# Reading a Campylobacter protease-like surface, one change at a time

The target is an XkdF-like putative serine protease domain-containing protein from Campylobacter, possibly just one domain of it: MASKLENLEVSCISLVKSGANKKSIIYKSNSSANIQKEIKIAKSSDEGVIYAVVYSPDEIDTQGEFADANTIKKAAYGFMKSGFTKNVDKEHDFKSVDAFIAESWLIRKGDPLFPNEKEGSWAVGIKLESEELKAAVKSGEIAGISMAGLANK

The binder is a minibinder of 67 residues, and this is the starting design: QLDARTARDLINRFLGIDSGLTPEQRERFFEMHLRRQIRRTRRGRRLIRRLLREFRRRLRRRRRRRQ

The site on the target is a patch of strand residues, E9, S11, C12, I26, A148, G149 and L150, bordered by loops. One loop runs through Y27 to N30, another holds G83, F84 and N87, and a third carries H92 to S96. It is mostly apolar in the middle, with F94 and F84 as its aromatic landmarks and E9 as a negative charge.

The starting binder met this patch with the end of helix 1, the loop after it, and one long face of helix 2. R13 formed a salt bridge with the target's E9, and F14 rested against L150. On helix 2, F29 lay over F94, A148 and G149, M32 reached C12 and N87, and H33, R36 and Q37 gathered around F84.

Structures and outcomes alike are computed, not measured: each change was judged by comparing the scores a structure prediction model gave the interfaces before and after it.

## The end of helix 1 and the middle of helix 2

Round one combined F14M, near the end of helix 1, with F29Y, in the middle of helix 2. The pair was far inferior by the score, so the start remained the running best. F14 had been against the target's L150, and F29 against F94, A148 and G149. With M14 and Y29 the model could no longer place the binder with confidence. Losing the aromatic ring at 14 may have contributed, but the two changes can't be separated.

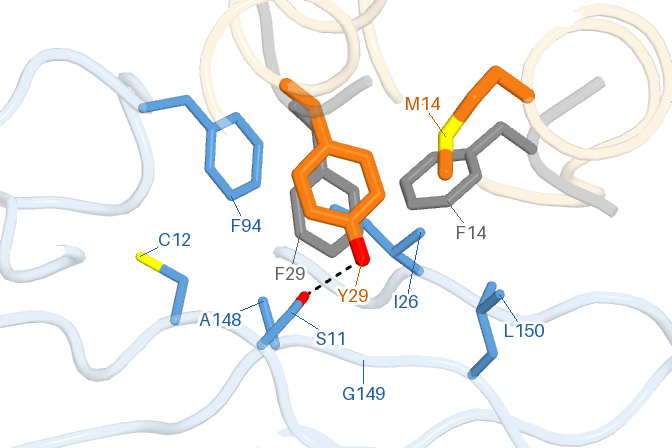
F14M/F29Y in close-up, old side chains gray, new ones orange, and target residues including S11, F94, A148, G149 and L150 in blue. The close-ups each come from a single predicted structure, whose polar contacts are dashed; only those that persist from model to model count as bonds in the text.

Round two took R13Y on helix 1 together with G20A in the loop. This, too, was far inferior by the score, and the start stayed in place. R13 had paired its positive charge with the target's E9 while also touching L150; G20 had no steady contact to lose. The variant's placement was uncertain. Tyrosine can't supply the charge for that salt bridge, which is a plausible part of the trouble.

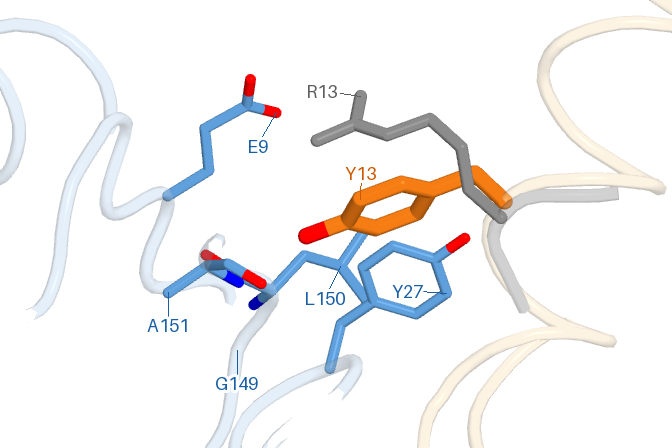
R13Y laid onto the earlier design's pose, with the target's E9, Y27, G149, L150 and A151.

## The loop and the middle of helix 2

Round three changed D18N in the loop and Q37L toward the far end of helix 2. The result was inferior by the score, though not drastically, and the start was kept. D18 had made only glancing contact with the target's I26, K28 and N30. N18 gained a hydrogen bond between its own backbone and that of K28, while L37 lost Q37's contact with F84. That lost contact may have outweighed the gain.

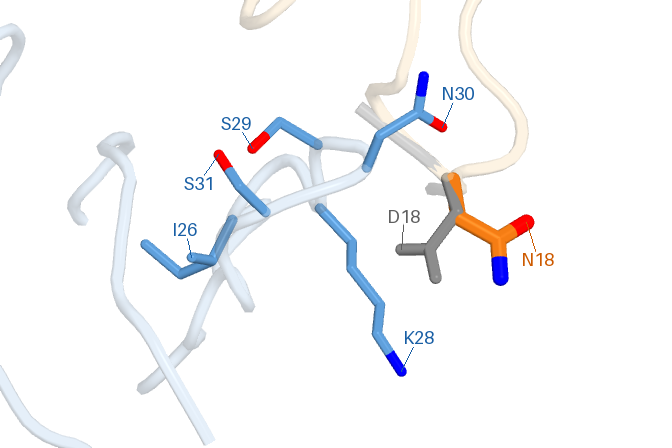
D18N in close-up, with the target's I26, K28, S29, N30 and S31.

Round four brought Q25M and F29R, both on helix 2. The double change was far inferior by the score, leaving the start as the running best. Q25 had used its side chain to hydrogen bond to the backbone of the target's H92, and had also touched F94. F29 had covered F94, A148 and G149. Neither replacement could be placed reliably. Putting a charge at 29, over apolar neighbours, is a likely problem.

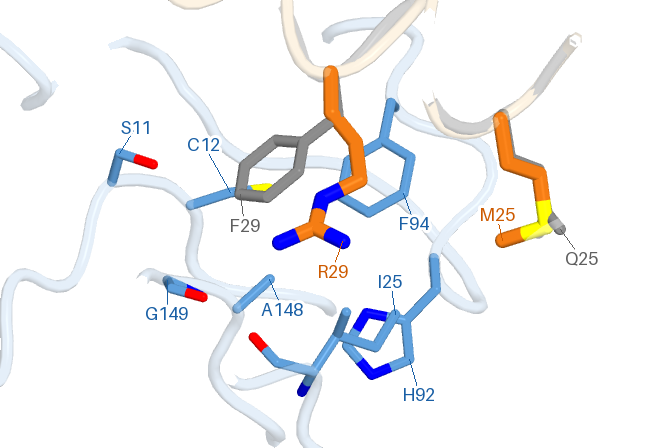
Q25M/F29R laid onto the earlier design's pose, with target residues including S11, H92, F94, A148 and G149.

Round five returned to position 29 with F29W, accompanied by R66N far along helix 3. The combination was superior by the score and became the running best. W29 kept the contacts with the target's F94, A148 and G149 and added a hydrogen bond to S11. L21 lost its touch on I25. Residue 66 had no steady target contact before or after, so the visible gain lies at W29: a large aromatic with a polar group seems to suit a greasy surface beside a serine.

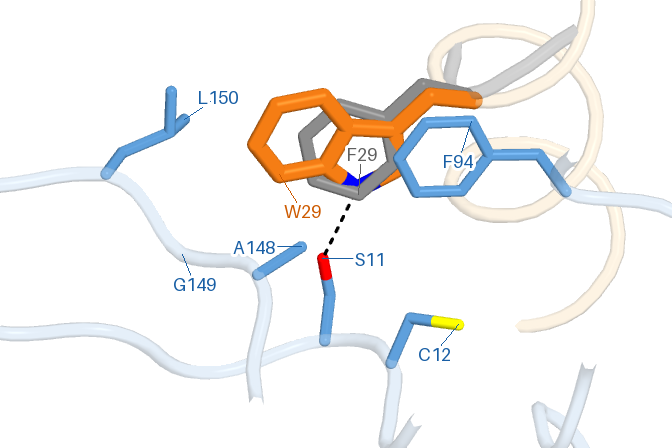
F29W in close-up, with the target's S11, C12, F94, A148, G149 and L150.

## The contacts near F94 and L150

Round six tried R13K on helix 1 and Q25F on helix 2. It was far inferior by the score; the running best, now carrying W29, did not change. K13 preserved the positive charge facing the target's E9, so loss of charge can't be the explanation there. F25 could not repeat Q25's side-chain hydrogen bond to the backbone of H92, and that may have mattered. No dependable placement emerged to show more.

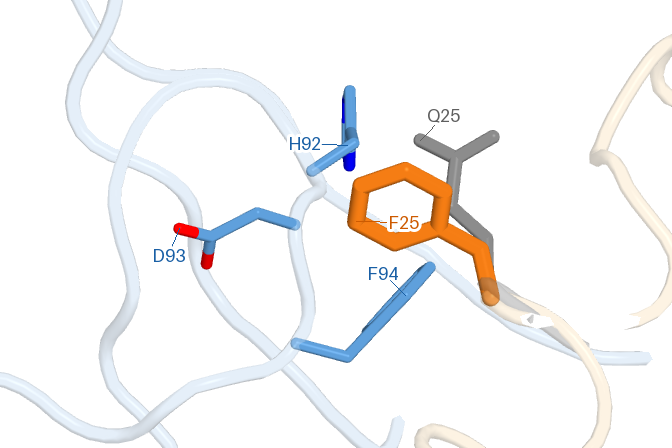
Q25F laid onto the earlier design's pose, with the target's H92, D93 and F94.

Round seven made three changes at once: F14R, Q25R and R36F. Together they were far inferior by the score, and none was carried forward. R36 had touched the target's F84 and K86 and hydrogen bonded to N87, something phenylalanine's side chain cannot do. F14R, meanwhile, set a charge where a ring had faced L150. The model was unsure of the whole arrangement, and the three effects stay tangled.

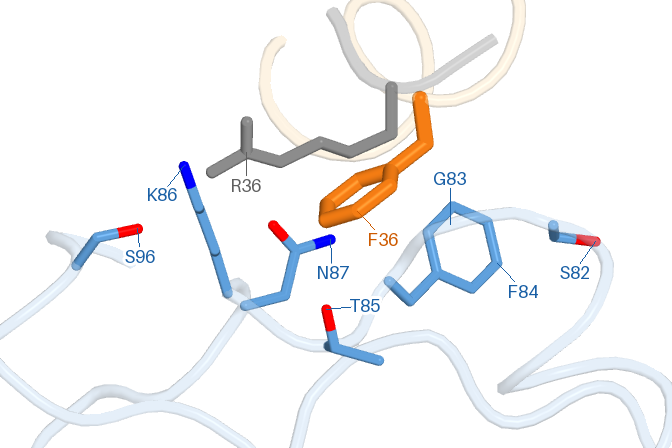
R36F laid onto the earlier design's pose, with target residues including G83, F84, K86 and N87.

Round eight kept Q25R but paired it with F14L. Again the outcome was far inferior by the score, and the running best held. L14 is apolar, like the phenylalanine it replaced against the target's L150, but has no ring. R25 can still hydrogen bond, so its extra length and charge are more natural suspects than any lack of hydrogen-bonding ability. With no trustworthy placement, that remains a guess.

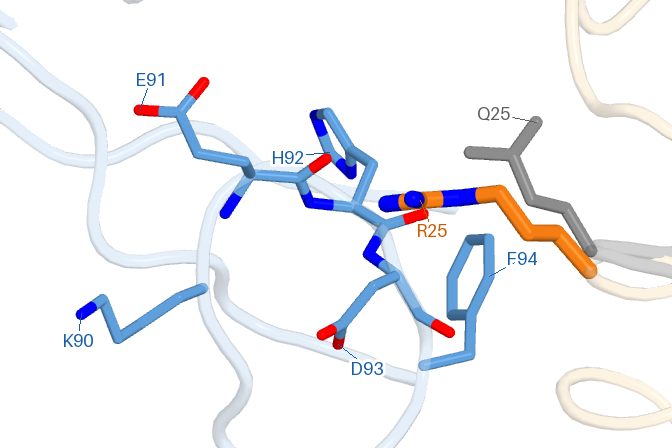
Q25R laid onto the earlier design's pose, with the target's K90, E91, H92, D93 and F94.

## The far half of helix 2

Round nine joined S19G in the loop to H33Y on helix 2. The pair was superior by the score and became the new running best. H33 had touched only the target's F84. Y33 held on to F84, reached E9 and S11 as well, and hydrogen bonded to E9. Position 19 had no steady target contact either way, so the contacts point to Y33, whose ring and hydroxyl suit a site that mixes aromatic and polar groups.

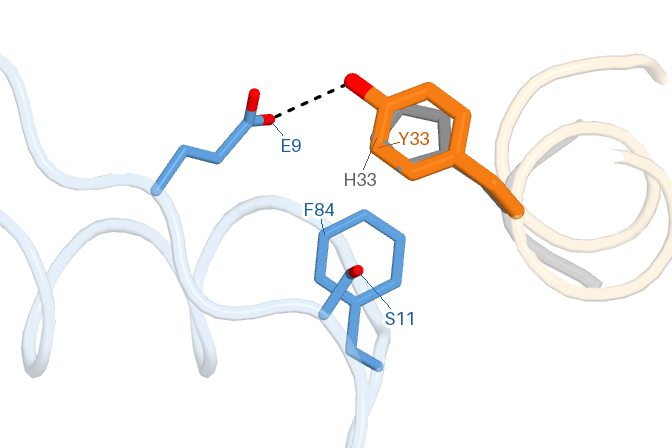
H33Y in close-up, with the target's E9, S11 and F84.

Round ten altered three helix 2 positions: Q25D, M32H and Y33K. The triple was far inferior by the score, and the running best stayed put. M32 had sat among the target's C12, N87 and F94, while Y33 had its new hydrogen bond to E9. K33 could in principle attract E9 by charge, but it gives up the aromatic ring beside F84, which may be the greater loss. The predicted placement was too uncertain to test that.

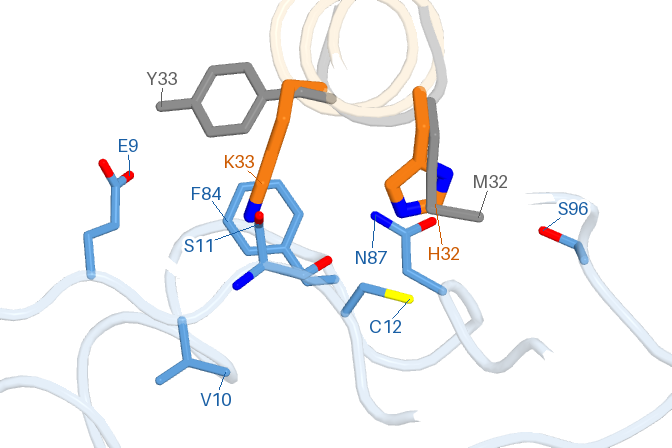
M32H/Y33K laid onto the earlier design's pose, with target residues including E9, S11, C12, F84 and N87.

Round eleven set D18N in the loop alongside W29F and R36K on helix 2. It was far inferior by the score, so nothing was adopted. This time the binder could be placed. F29 lost the hydrogen bond to the target's S11 and the contacts with I25 and A148. K36 swapped the bond to N87 for one to the backbone of G83. Elsewhere, both R13 and Y33 let go of E9, although Y33 picked up L150. The broad loss of polar contacts fits the result, but no single change can be blamed.

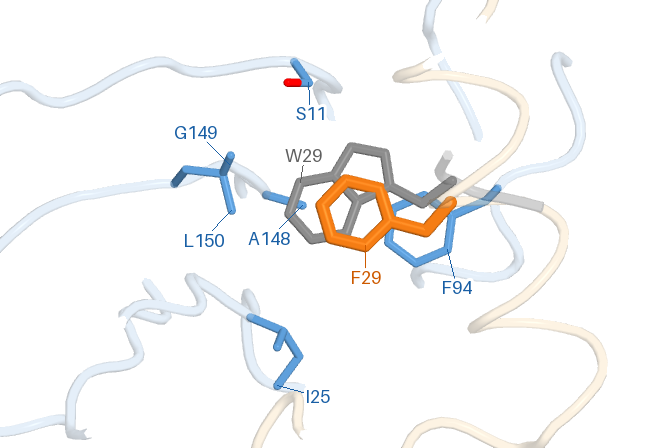
W29F in close-up, with the target's S11, I25, F94, A148, G149 and L150.

Round twelve combined D18N with Y33F and R36P. That set was far inferior by the score, and the running best was unchanged. F33 keeps the ring but lacks the hydroxyl needed for a side-chain hydrogen bond to the target's E9. P36 puts a proline within helix 2, where it tends to disturb helical structure; this is perhaps the simplest reason the model lost confidence in the placement.

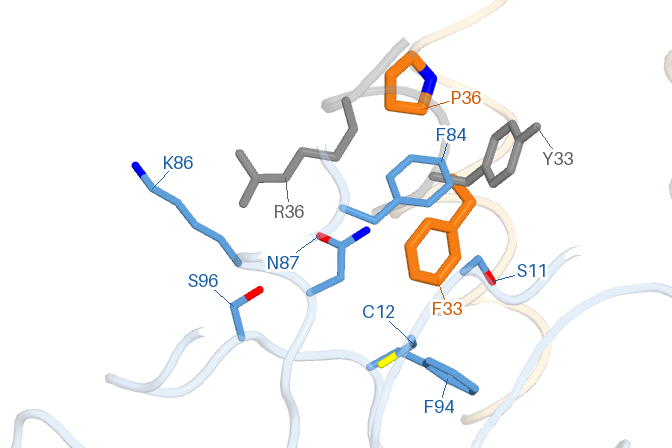
Y33F/R36P laid onto the earlier design's pose, with target residues including S11, F84, K86, N87 and F94.

## Helix 1, the loop and the F84 corner

Round thirteen paired R13M with D18Y. The variant was far inferior by the score and was dropped. Here the binder settled into a different pose. M13 moved to the target's F94, and Y18 touched C12, N87 and F94 while hydrogen bonding to D89. Y18 therefore had more contacts than D18, which had only brushed K153. The likely cost was the original arrangement as a whole, a reminder that contacts at one residue don't add up to a better interface.

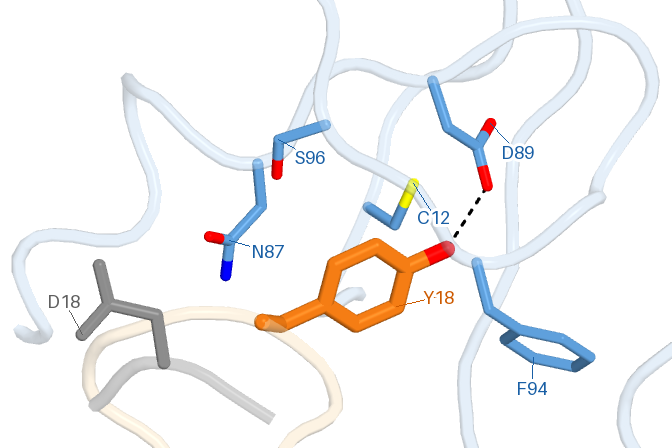
D18Y in the new pose with the old binder laid onto it, and the target's C12, N87, D89, F94 and S96.

Round fourteen tested M32L with Y33F, neighbours on helix 2. The two were far inferior by the score, and the running best survived. L32 touched the same target residues as M32: C12, N87 and F94. F33 kept F84 but lost E9 and S11, including the hydrogen bond to E9. I17 also left L150, and R36 left K86. The missing hydroxyl at 33 is the clearest suspect, though L32 can't be cleared.

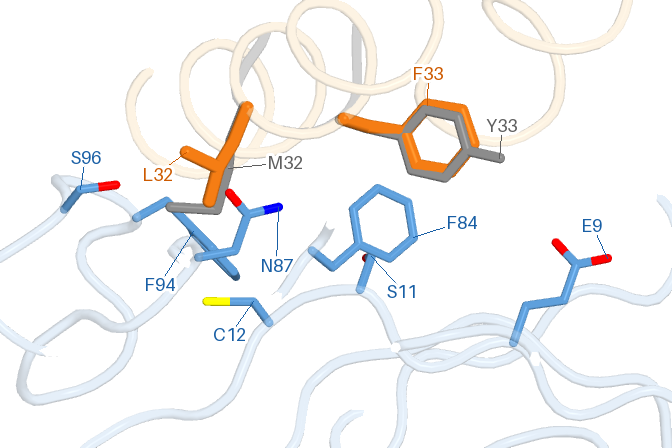
M32L/Y33F in close-up, with target residues including E9, S11, C12, F84, N87 and F94.

Round fifteen changed D18E in the loop and R36A/Q37V on helix 2. The trio was superior by the score and became the running best. E18 now rested against the target's S29. A36 and V37 both stayed on F84, but gave up side-chain hydrogen bonds, R36's to N87 and Q37's to the backbone of S82. On contacts alone, the improvement is not obvious. Smaller, apolar side chains may simply suit the aromatic F84 better, but the three shares can't be divided.

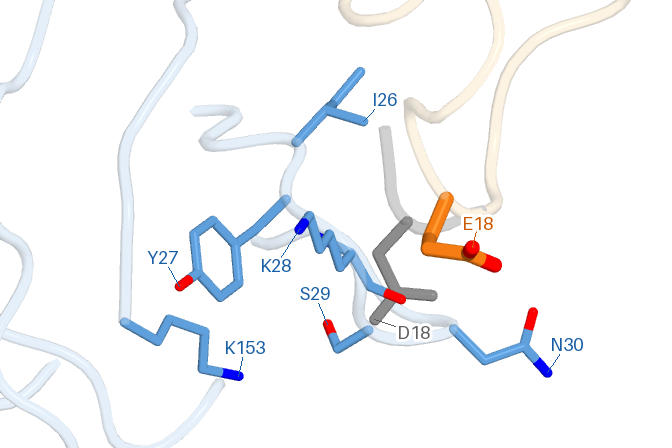
D18E in close-up, with target residues including I26, K28, S29, N30 and K153.

## From the loop to the end of helix 2

Round sixteen put E18L in the loop and R28V on helix 2. It was far inferior by the score, and the running best remained. E18 had touched the target's S29; R28 had used its side chain to hydrogen bond to the backbone of D93 and had also met K95. Valine's side chain can't make that hydrogen bond, a reasonable partial explanation. The binder could not be placed with any certainty.

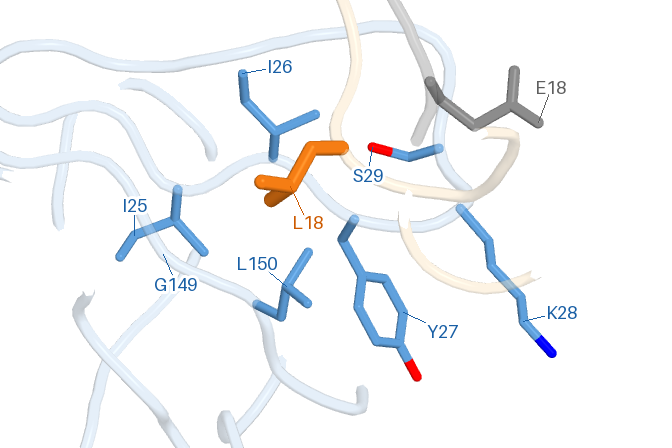
E18L laid onto the earlier design's pose, with target residues including I26, K28, S29, G149 and L150.

Round seventeen repeated R28V, now with Y33M. The outcome was far inferior by the score, and neither change was kept. V28 shifted to the target's F94 and lost D93 and K95. M33 stayed near S11 and F84 but lost E9. Q25 also lost both H92 and F94, while W29 gained L150. The loss of polar contacts along helix 2 probably outweighed that one apolar gain.

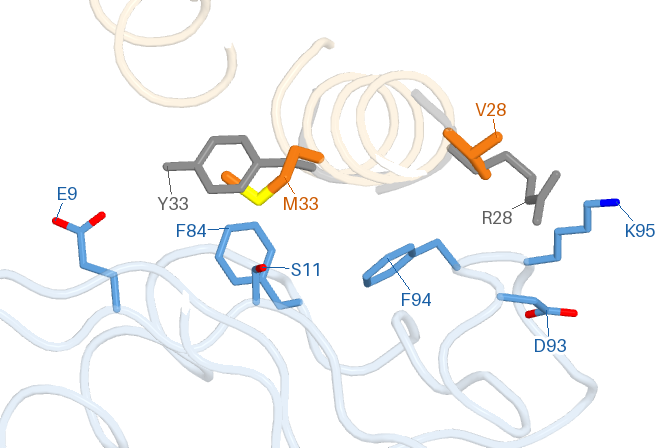
R28V/Y33M in close-up, with the target's E9, S11, F84, D93, F94 and K95.

Round eighteen enlarged two side chains at the end of helix 2, A36L and V37I. The pair was far inferior by the score, so the running best stood. L36 kept the target's F84 and added N87, but I37 lost F84, and E18 lost S29 at a distance. Extra bulk may have upset the fit, though these modest shifts don't fully account for so large a drop.

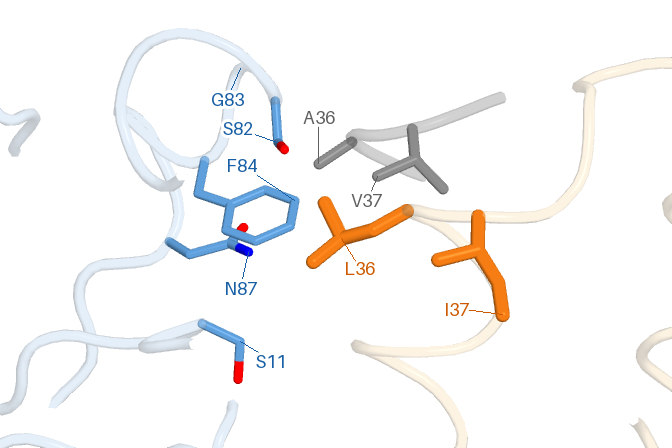
A36L/V37I in close-up, with the target's S11, S82, G83, F84 and N87.

## What this site wants

The overall best was the design from round fifteen, which differs from the start by D18E, S19G, F29W, H33Y, R36A, Q37V and R66N. It was far superior to the start by the score, and the model was confident in its predicted interface. Its sequence: QLDARTARDLINRFLGIEGGLTPEQRERWFEMYLRAVIRRTRRGRRLIRRLLREFRRRLRRRRRRNQ

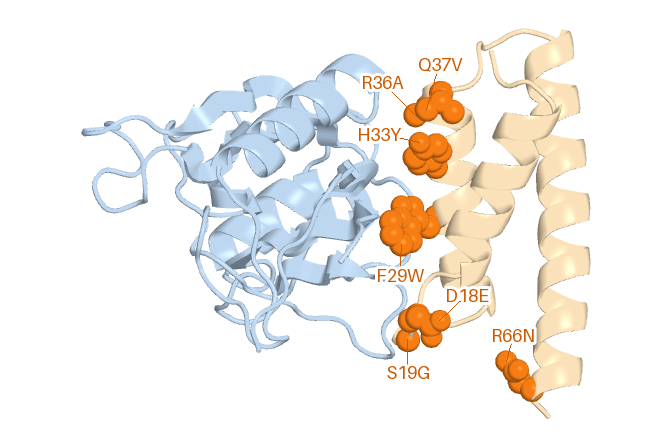
The whole final complex, target pale blue and binder pale orange, with the side chains that differ from the start as orange spheres.

The predictions favor a helix 2 that carries most of the interface. At 29 they favor tryptophan, broad enough for the target's F94, A148 and G149 and able to hydrogen bond to S11; tyrosine, arginine and a return to phenylalanine all came in losing sets. At 33 they favor tyrosine, which joins F84 to E9. Phenylalanine, methionine and lysine each appeared only in far inferior combinations.

Around these two, the predictions favor keeping Q25 and R28, whose side chains hydrogen bond to the backbones of H92 and D93, and M32 among C12, N87 and F94. On helix 1, F14 belongs against L150. R13 is best left alone as well, though its reason is less clear: lysine did not rescue it, and the final design shows it touching L150 without the salt bridge to E9.

Near F84, small apolar residues at 36 and 37 are favored, with alanine and valine kept and bulkier leucine and isoleucine inferior as a pair. In the loop, glutamate at 18 came with an improvement, whereas asparagine, tyrosine and leucine did not. Most of these changes were tried in company, so the advice on any one position is a lead rather than a rule. What to avoid, on these predictions, is charge at 14 or 29, proline at 36, and trading a polar contact at the rim for a merely greasy one.